The binder, a nanobody, covers a helical face of a CFEM domain-containing protein, where hydrophobic side chains lie among charged and polar ones.

Target sequence: MKLTTLLAVTLATLAASQTINDVPKCAIPCLDDAIKSKTSCDVKDYKCVCKKENFRKVQGAATACVVQKCGSDVALQQVLPATRKLCAAQ

Starting nanobody: QVQLQESGGGLVQAGGSLRLSCAASAALSDFWVMGWYRQAPGKERAAAAAALINGRTLAADSVKGRFTISRDNAKNTVYLQMNSLKPEDTAVYYCAAYDLDDSGRIYWGQGTQVTVSS

Predicted starting complex, target first:
């Protein structure tokens, strides 16, 4: 594997990993459950999840759980911006 | 290009109320989140309240019970009713809309000053 290929793979992997790691841990089960129940996406396939039709379904199904598990403030201040950044990176 | 126009800011005494308006140049169904952000002097911009496309609303703990966000889809307008205002609510308030088709796109208004005197 060429050095440039290794750097590109590791940078892309780090960016995707850091983006999901910015999502508060309390929200992850809510998101995973919503992805499973409302879409045909693999749970960690964020390119699939972030498509308009899938994202709308996941948001609709996950929000009450996120508020219950994380609180409204964490949902607003941390989960929303982190999920936007996750989808923007796709 | 979506434009957002805020209005309703001003000077108000502590305990008072203001209603902010944000008129969008596009249907509100084009956005998966519309919300109000605020930036106090020397602080980072932070979310105060948001309305999701499914009708659910979120509020920061610092404004919960005092601020109510609402939508008028017919007028493409989002409102922030601010009651029981405190000096710490003093900030520039920005309307924001998260584009449904391009998740990397956020539209911002130019901001409206809210000043709460003690």
């Amino acid at each position: 594997m060429k050095l440039t290929t290794l750097l590109a793979v590791t940078l892309a992997t780090l960016a995707a990993s850091q983006t999901i790691n910015d999502v508060p841990k309390c929200a992850i089960p809510c998101l995973d459950d919503a992805i499973k129940s409302k879409t045909s996406c693999d749970v960690k396939d964020y390119k699939c999840v972030c498509k308009k039709e899938n994202f709308r379904k996941v948001q609709g199904a996950a929000t009450a759980c996120v508020v219950q598990k994380c609180g409204s403030d964490v949902a607003l201040q941390q989960v929303l911006p982190a999920t936007r950044k996750l989808c923007a990176a796709q | 290009q979506v434009q957002l126009q805020e209005s309703g800011g001003g000077l108000v005494q502590a305990g008072g109320s203001l209603r902010l308006s944000c008129a969008a140049s596009a249907a509100l169904s084009d956005f998966w989140v519309m919300g109000w952000y605020r930036q106090a002097p020397g602080k980072e911009r932070a979310a105060a309240a948001a309305a999701l496309i499914n009708g659910r609303t979120l509020a920061a703990d610092s404004v919960k019970g005092r601020f109510t966000i609402s939508r008028d889809n017919a007028k493409n307008t989002v409102y922030l009713q601010m009651n029981s205002l405190k000096p710490e609510d003093t900030a520039v308030y920005y309307c924001a809309a998260y584009d449904l088709d391009d998740s990397g796109r956020i539209y911002w208004g130019q901001g409206t000053q809210v000043t709460v005197s003690s």

Residues are numbered sequentially along each chain, not by an antibody scheme. No affinities have been measured here: structures and outcomes alike are computed predictions. Every swap is in the binder, and each variant is compared with the working design, the best so far.

Is predicted binding lost with S103G?

Prediction: No, it is preserved. In CDR3, Ser103 rests against target Cys87, whereas glycine only grazes target Ala88. Binder Gly104 gains a backbone hydrogen bond to target Arg84, which may compensate. The starting design stays.

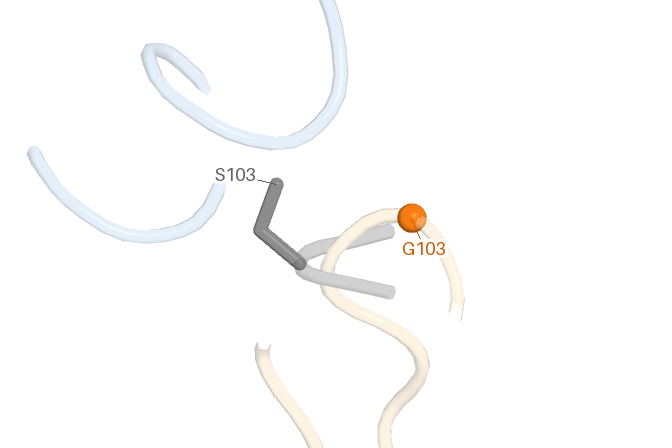
S103G, with the old binder overlaid on the new pose and no target residue near enough to draw; close-ups show old side chains gray, new ones orange and target residues blue. Dashes in these pictures mark polar contacts in a single prediction; only those that persist from model to model count as bonds in the text.

Would L52Q+L100E+D101E be expected to give a better binder?

Prediction: No, a far worse one. In CDR2, Gln52 hydrogen-bonds to target Thr63 but gives up leucine's contact with target Leu80. In CDR3, Glu100 finds no steady partner, and Glu101 touches target Lys52 without Asp101's salt bridge. Lost hydrophobic packing and charge pairing may both contribute.

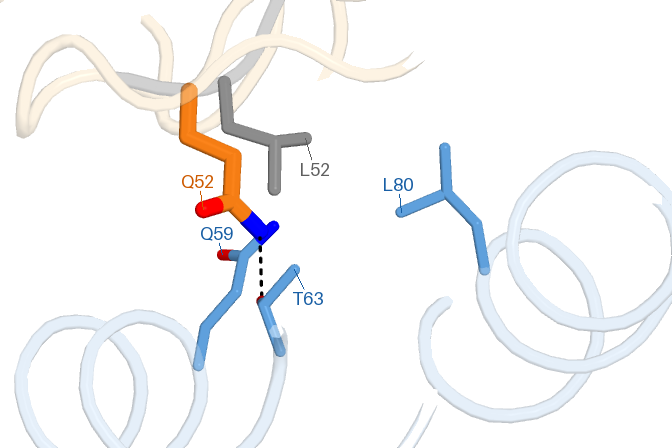
L52Q beside target Gln59, Thr63 and Leu80.

Does L100Y bind more tightly in the model than the working design?

Prediction: Yes, more tightly. Leu100 lies against target Lys52, while the larger tyrosine ring reaches target Phe55, Arg84 and Cys87, plausibly burying more surface. Binder Asp30 also gains a salt bridge to target Arg56, and binder Phe31 meets target Lys52. This becomes the working design.

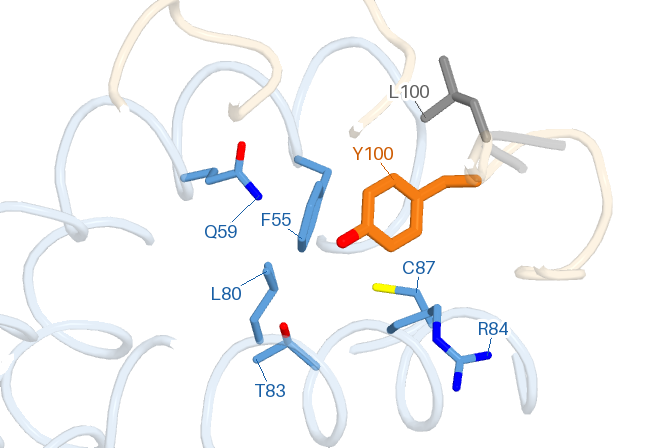
L100Y near target Phe55, Arg84 and Cys87, with the old binder overlaid on the new pose.

Up, down or flat: where does N54H+L58E+D101Y send predicted binding?

Prediction: Sharply down. The pose shifts. His54 loses asparagine's hydrogen bond to the backbone of target Gln59, and Tyr101 loses the salt bridge to target Lys52. Glu58 leaves target Ala75 and Leu76, a hydrophobic patch probably unsuited to a charge.

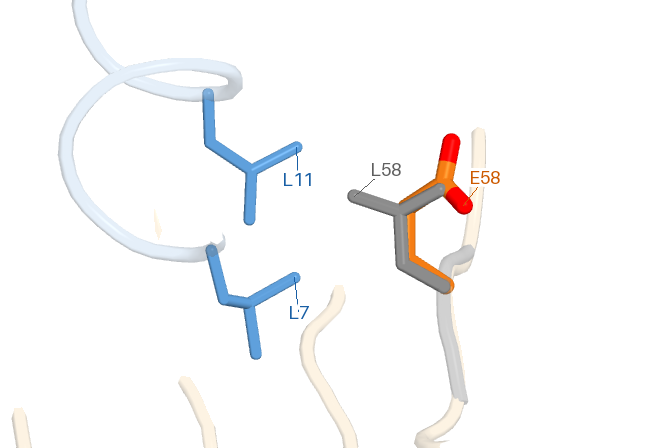
L58E near target Leu7 and Leu11, with the old binder overlaid on the new pose.

Predict the effect of V33Q+L52N+G104Q on complex formation.

Prediction: It is strongly disfavoured. Gln33 in CDR1 stays as peripheral as valine. Asn52 keeps target Gln59 but loses target Leu80, and Gln104 trades glycine's backbone hydrogen bond to target Arg84 for contact with target Ala88. The binder's Asp30 salt bridge also disappears.

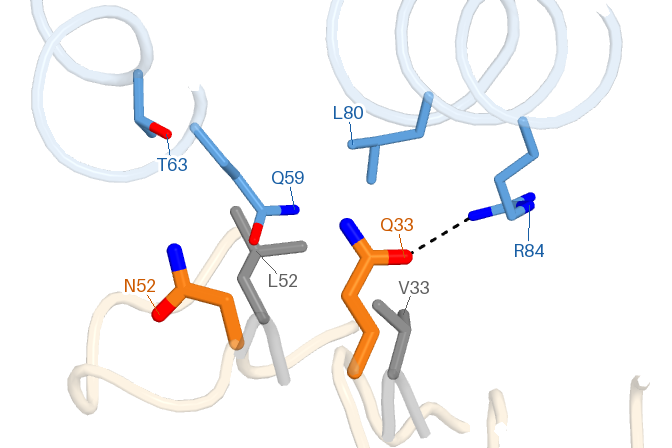
L52N and V33Q near target Gln59, Thr63, Leu80 and Arg84.

What would you expect L52Y+G104Y+I106Y to do to binding strength?

Prediction: Probably weaken it. Tyr52 exchanges target Leu80 for Thr63, and Tyr106 meets target Arg84 as isoleucine does. Tyr104 reaches target Cys50, Cys87 and Ala88, hydrogen-bonding to the Cys50 backbone. These gains apparently fail to offset the lost bonds from binder Gly104 and Asp30.

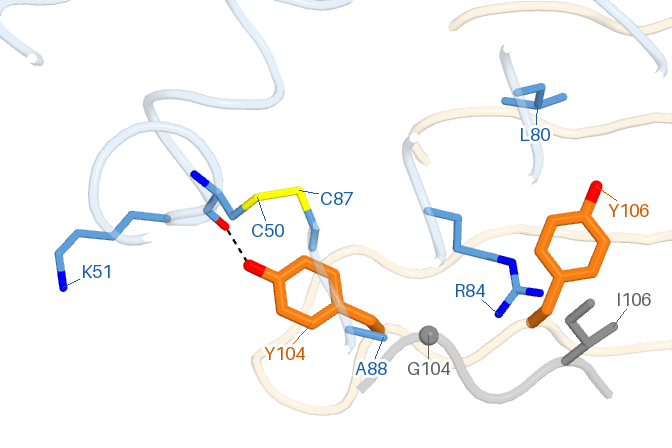
G104Y and I106Y near target Cys50, Arg84, Cys87 and Ala88.

Is predicted binding lost with G104S?

Prediction: Yes, it declines. Serine only brushes target Arg84 and Ala88, without glycine's backbone hydrogen bond, and the binder's Asp30 salt bridge goes too. Glycine may allow a backbone shape that suits this version of CDR3.

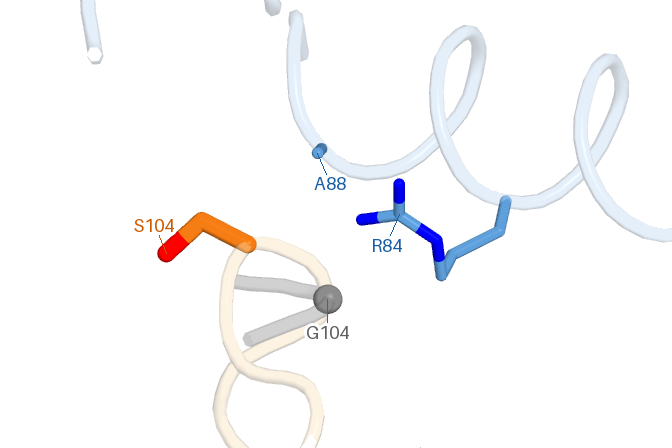
G104S beside target Arg84 and Ala88.

Would I53P+Y100L+S103P be expected to give a better binder?

Prediction: Yes, a far better one. Pro103 packs against target Cys87 and Ala88, which serine scarcely reaches, and takes over from Gly104 the backbone hydrogen bond to target Arg84. The restored Leu100 contacts target Lys52, Phe55 and Arg56. Pro53 keeps only target Arg56, losing isoleucine's contacts with target Phe55 and Gln59. The prolines may stiffen their loops favourably, though no swap is isolated. All three carry forward into the working design.

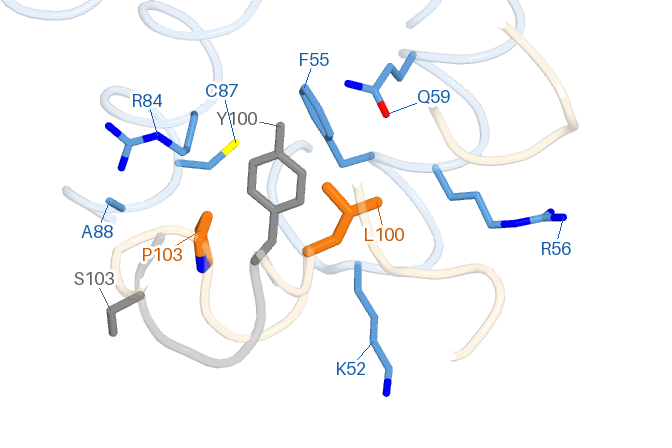
Y100L and S103P among target Lys52, Phe55, Arg56, Arg84, Cys87 and Ala88.

Does N54L bind more tightly in the model than the working design?

Prediction: No, binding is essentially unchanged. Asn54 in CDR2 now hydrogen-bonds to target Arg56, whereas leucine packs against target Arg56 and Gly60. Nonpolar contact seems an even trade, and the working design stays.

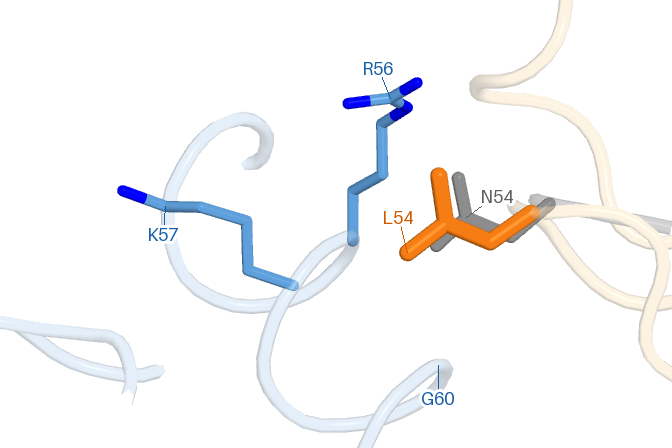
N54L beside target Arg56, Lys57 and Gly60.

Up, down or flat: where does N54D+R56A+G104S send predicted binding?

Prediction: Flat. Asp54 gives up the hydrogen bond to target Arg56 and rests on target Gly60. Binder Ala56 keeps target Thr63 but loses arginine's bond to the backbone of target Gly60. Ser104 may be tolerated because glycine's hydrogen bond is already gone. Nothing is carried forward.

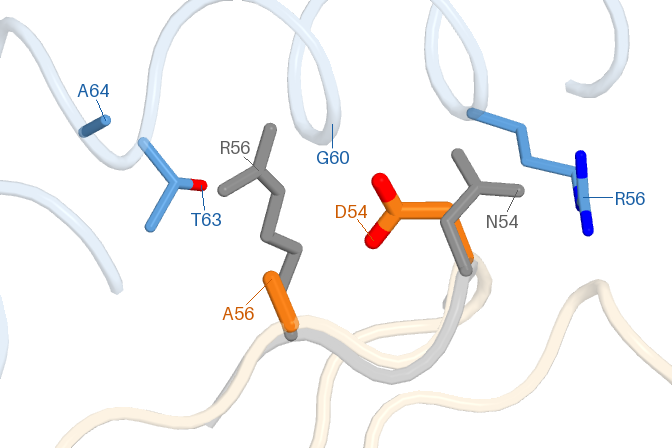
N54D and R56A near target Arg56, Gly60, Thr63 and Ala64.

Predict the effect of D30Y on complex formation.

Prediction: It is disfavoured. Tyrosine in CDR1 still lies against target Arg56 but cannot form aspartate's salt bridge. With no other swap involved, this suggests that the negative charge matters.

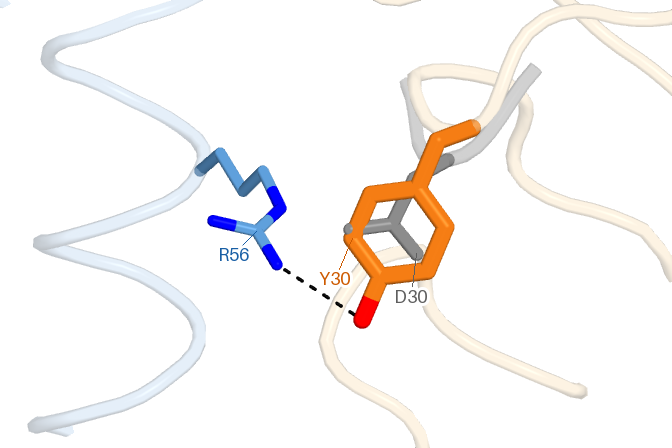
D30Y beside target Arg56.

What would you expect F31Y+R56N+L58V to do to binding strength?

Prediction: Probably nothing. Tyr31 keeps phenylalanine's contacts with target Lys52, Glu53 and Arg56. Binder Asn56 preserves arginine's hydrogen bond to target Gly60. Val58 holds target Leu76, exchanging target Ala75 for Val67 and Ser72. Each appears to do its predecessor's job, and the working design stays.

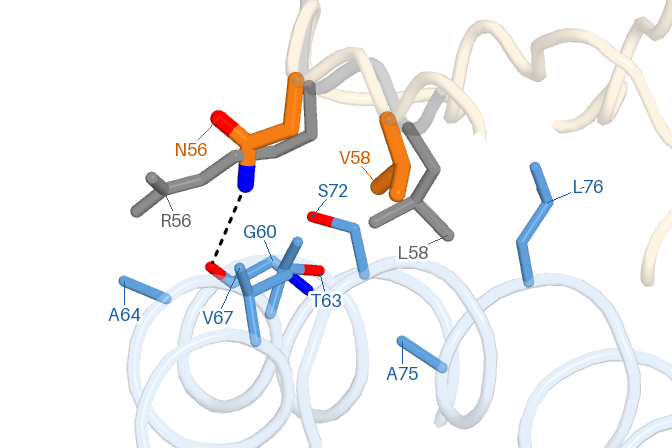
L58V and R56N near target Gly60, Thr63, Val67, Ser72 and Leu76.

Is predicted binding lost with N54R+L100F+D101K?

Prediction: Yes, it declines steeply. Arg54 loses the hydrogen bond to target Arg56, and Phe100 keeps only target Phe55 of leucine's partners. Lys101 replaces an acid with a positive charge beside target Lys52, where repulsion is likely.

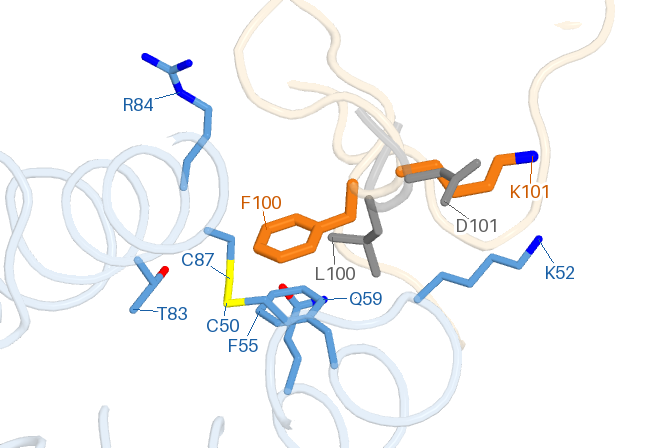
L100F and D101K near target Lys52 and Phe55.

Would R56E+Y98P+I106V be expected to give a better binder?

Prediction: No, a far worse one. Binder Glu56 loses the hydrogen bond to target Gly60. Pro98 and Val106 still touch target Arg84, but binder Asp30 loses its salt bridge and Phe31 leaves target Lys52 and Glu53. Proline at the base of CDR3 may disturb how the loops sit.

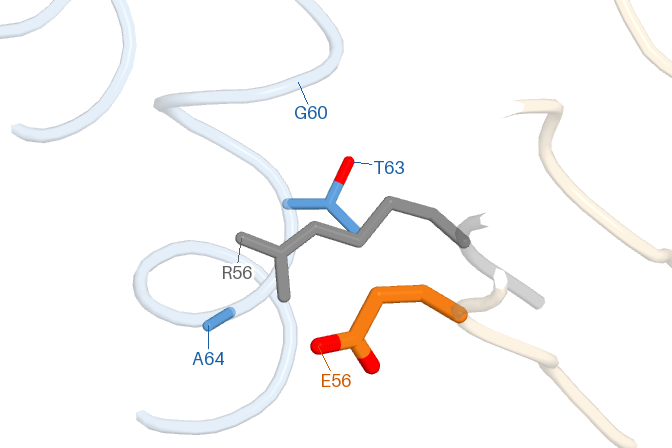
R56E near target Gly60, Thr63 and Ala64.

Does L58F+Y98P+D101N bind more tightly in the model than the working design?

Prediction: No, much more weakly. The bulkier Phe58 moves from target Ala75 and Leu76 to Thr63 and Val67. Pro98 keeps target Arg84, and Asn101 hydrogen-bonds to target Lys52. The same binder Asp30 and Phe31 contacts vanish again, casting suspicion on the shared Y98P without isolating it.

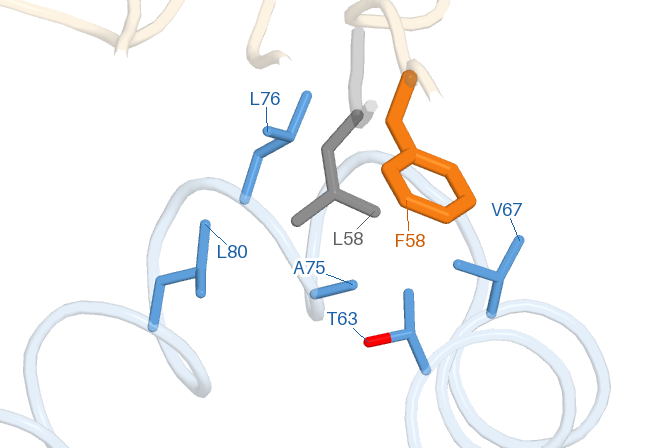
L58F among target Thr63, Val67, Ala75 and Leu76.

Up, down or flat: where does D101F+G104D+I106Y send predicted binding?

Prediction: Sharply down. Phe101 adds target Phe55 to its contact with target Lys52 but removes the complementary charge. Asp104 has no steady partner, and Tyr106 stays on target Arg84. Loss of the binder's Asp30 salt bridge may add to the cost.

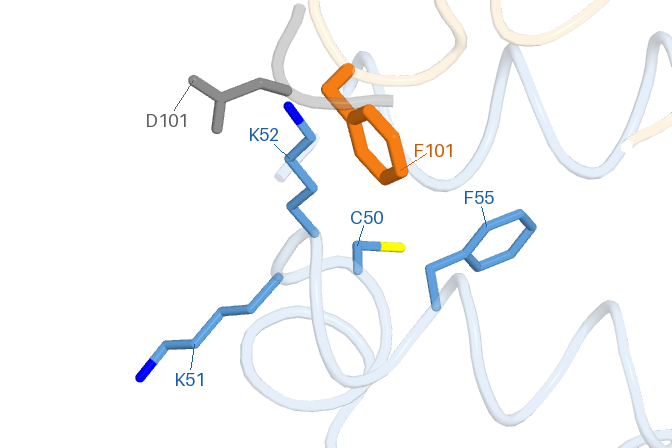
D101F near target Lys52 and Phe55.

Predict the effect of N54D on complex formation.

Prediction: It is strongly disfavoured. Aspartate loses asparagine's hydrogen bond to target Arg56 and only skims target Thr63, while binder Asp30 loses its salt bridge and Phe31 leaves target Lys52 and Glu53. The missing hydrogen bond is not explanation enough, since Leu54 does without it. The contacts leave unclear why N54D is tolerated alongside R56A+G104S.

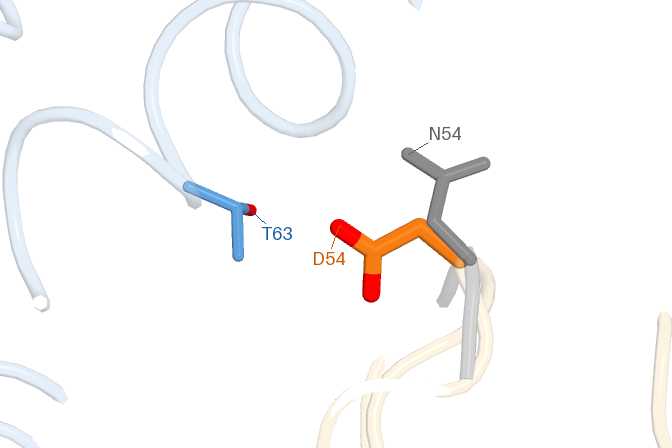
N54D near target Thr63, with the old binder overlaid on the new pose.

What would you expect F31P+A50R+D101P to do to binding strength?

Prediction: Probably weaken it greatly. The variant has no reliable pose, so its contacts are unknown. It removes Phe31's ring from target Lys52, Glu53 and Arg56, and Asp101's charge from beside target Lys52. It also puts a long, charged arginine where CDR2's Ala50 just reaches target Leu76 and Leu80, plausibly a poor fit.

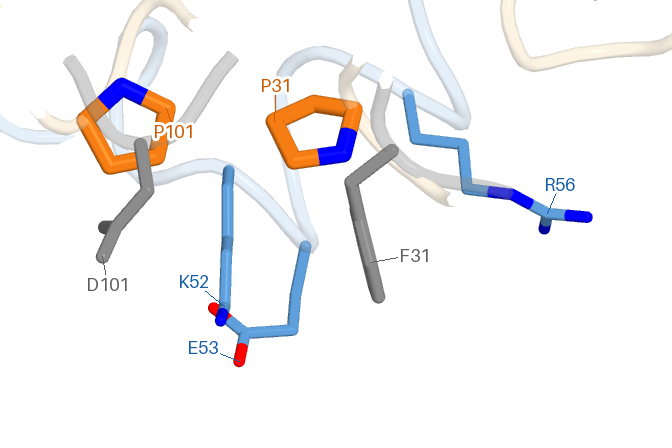
F31P and D101P near target Lys52, Glu53 and Arg56, with the variant overlaid on the earlier design's pose.

The best design overall comes from I53P+Y100L+S103P and differs from the start only by I53P+S103P. It is predicted to bind far better than the start, with a confidently modelled interface.

Final nanobody: QVQLQESGGGLVQAGGSLRLSCAASAALSDFWVMGWYRQAPGKERAAAAAALPNGRTLAADSVKGRFTISRDNAKNTVYLQMNSLKPEDTAVYYCAAYDLDDPGRIYWGQGTQVTVSS

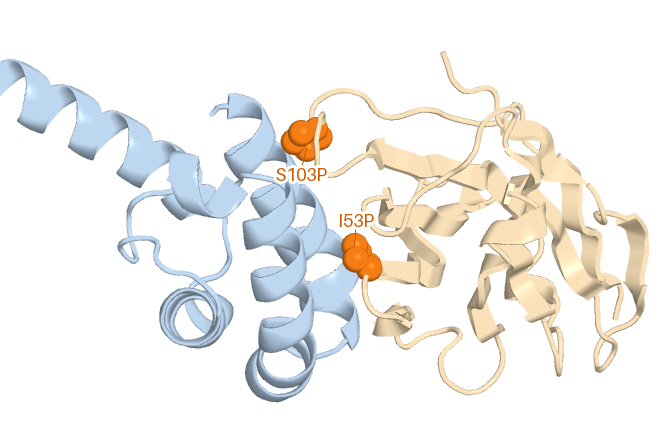
The whole final complex, target pale blue and binder pale orange, with side chains that differ from the start as orange spheres.

Around target Lys52, Phe55 and Arg56, the predictions favor an acid at binder position 30, an aromatic ring at 31, leucine at 100 and aspartate at 101. They favor the prolines at 53 and 103 as a pair, with Pro103 against target Cys87 and Ala88, and binder Tyr98 and Ile106 on target Arg84.

Target Leu76 and Leu80 appear to suit aliphatic partners: leucine or valine at binder position 58 and leucine at 52. The binder's framework adds Ala47 against target Leu76 and backbone hydrogen bonds to target Asp73 and Gln77. Binder position 54 accepts asparagine or leucine, and 56 tolerates alanine or asparagine in the combinations tried.

The predictions argue against removing the binder's Asp30 charge or introducing Asp54 on its own. On the weaker evidence of combined swaps, they also disfavour polar residues at binder positions 52 and 58, proline at 98, large side chains at 104 and a positive charge facing target Lys52.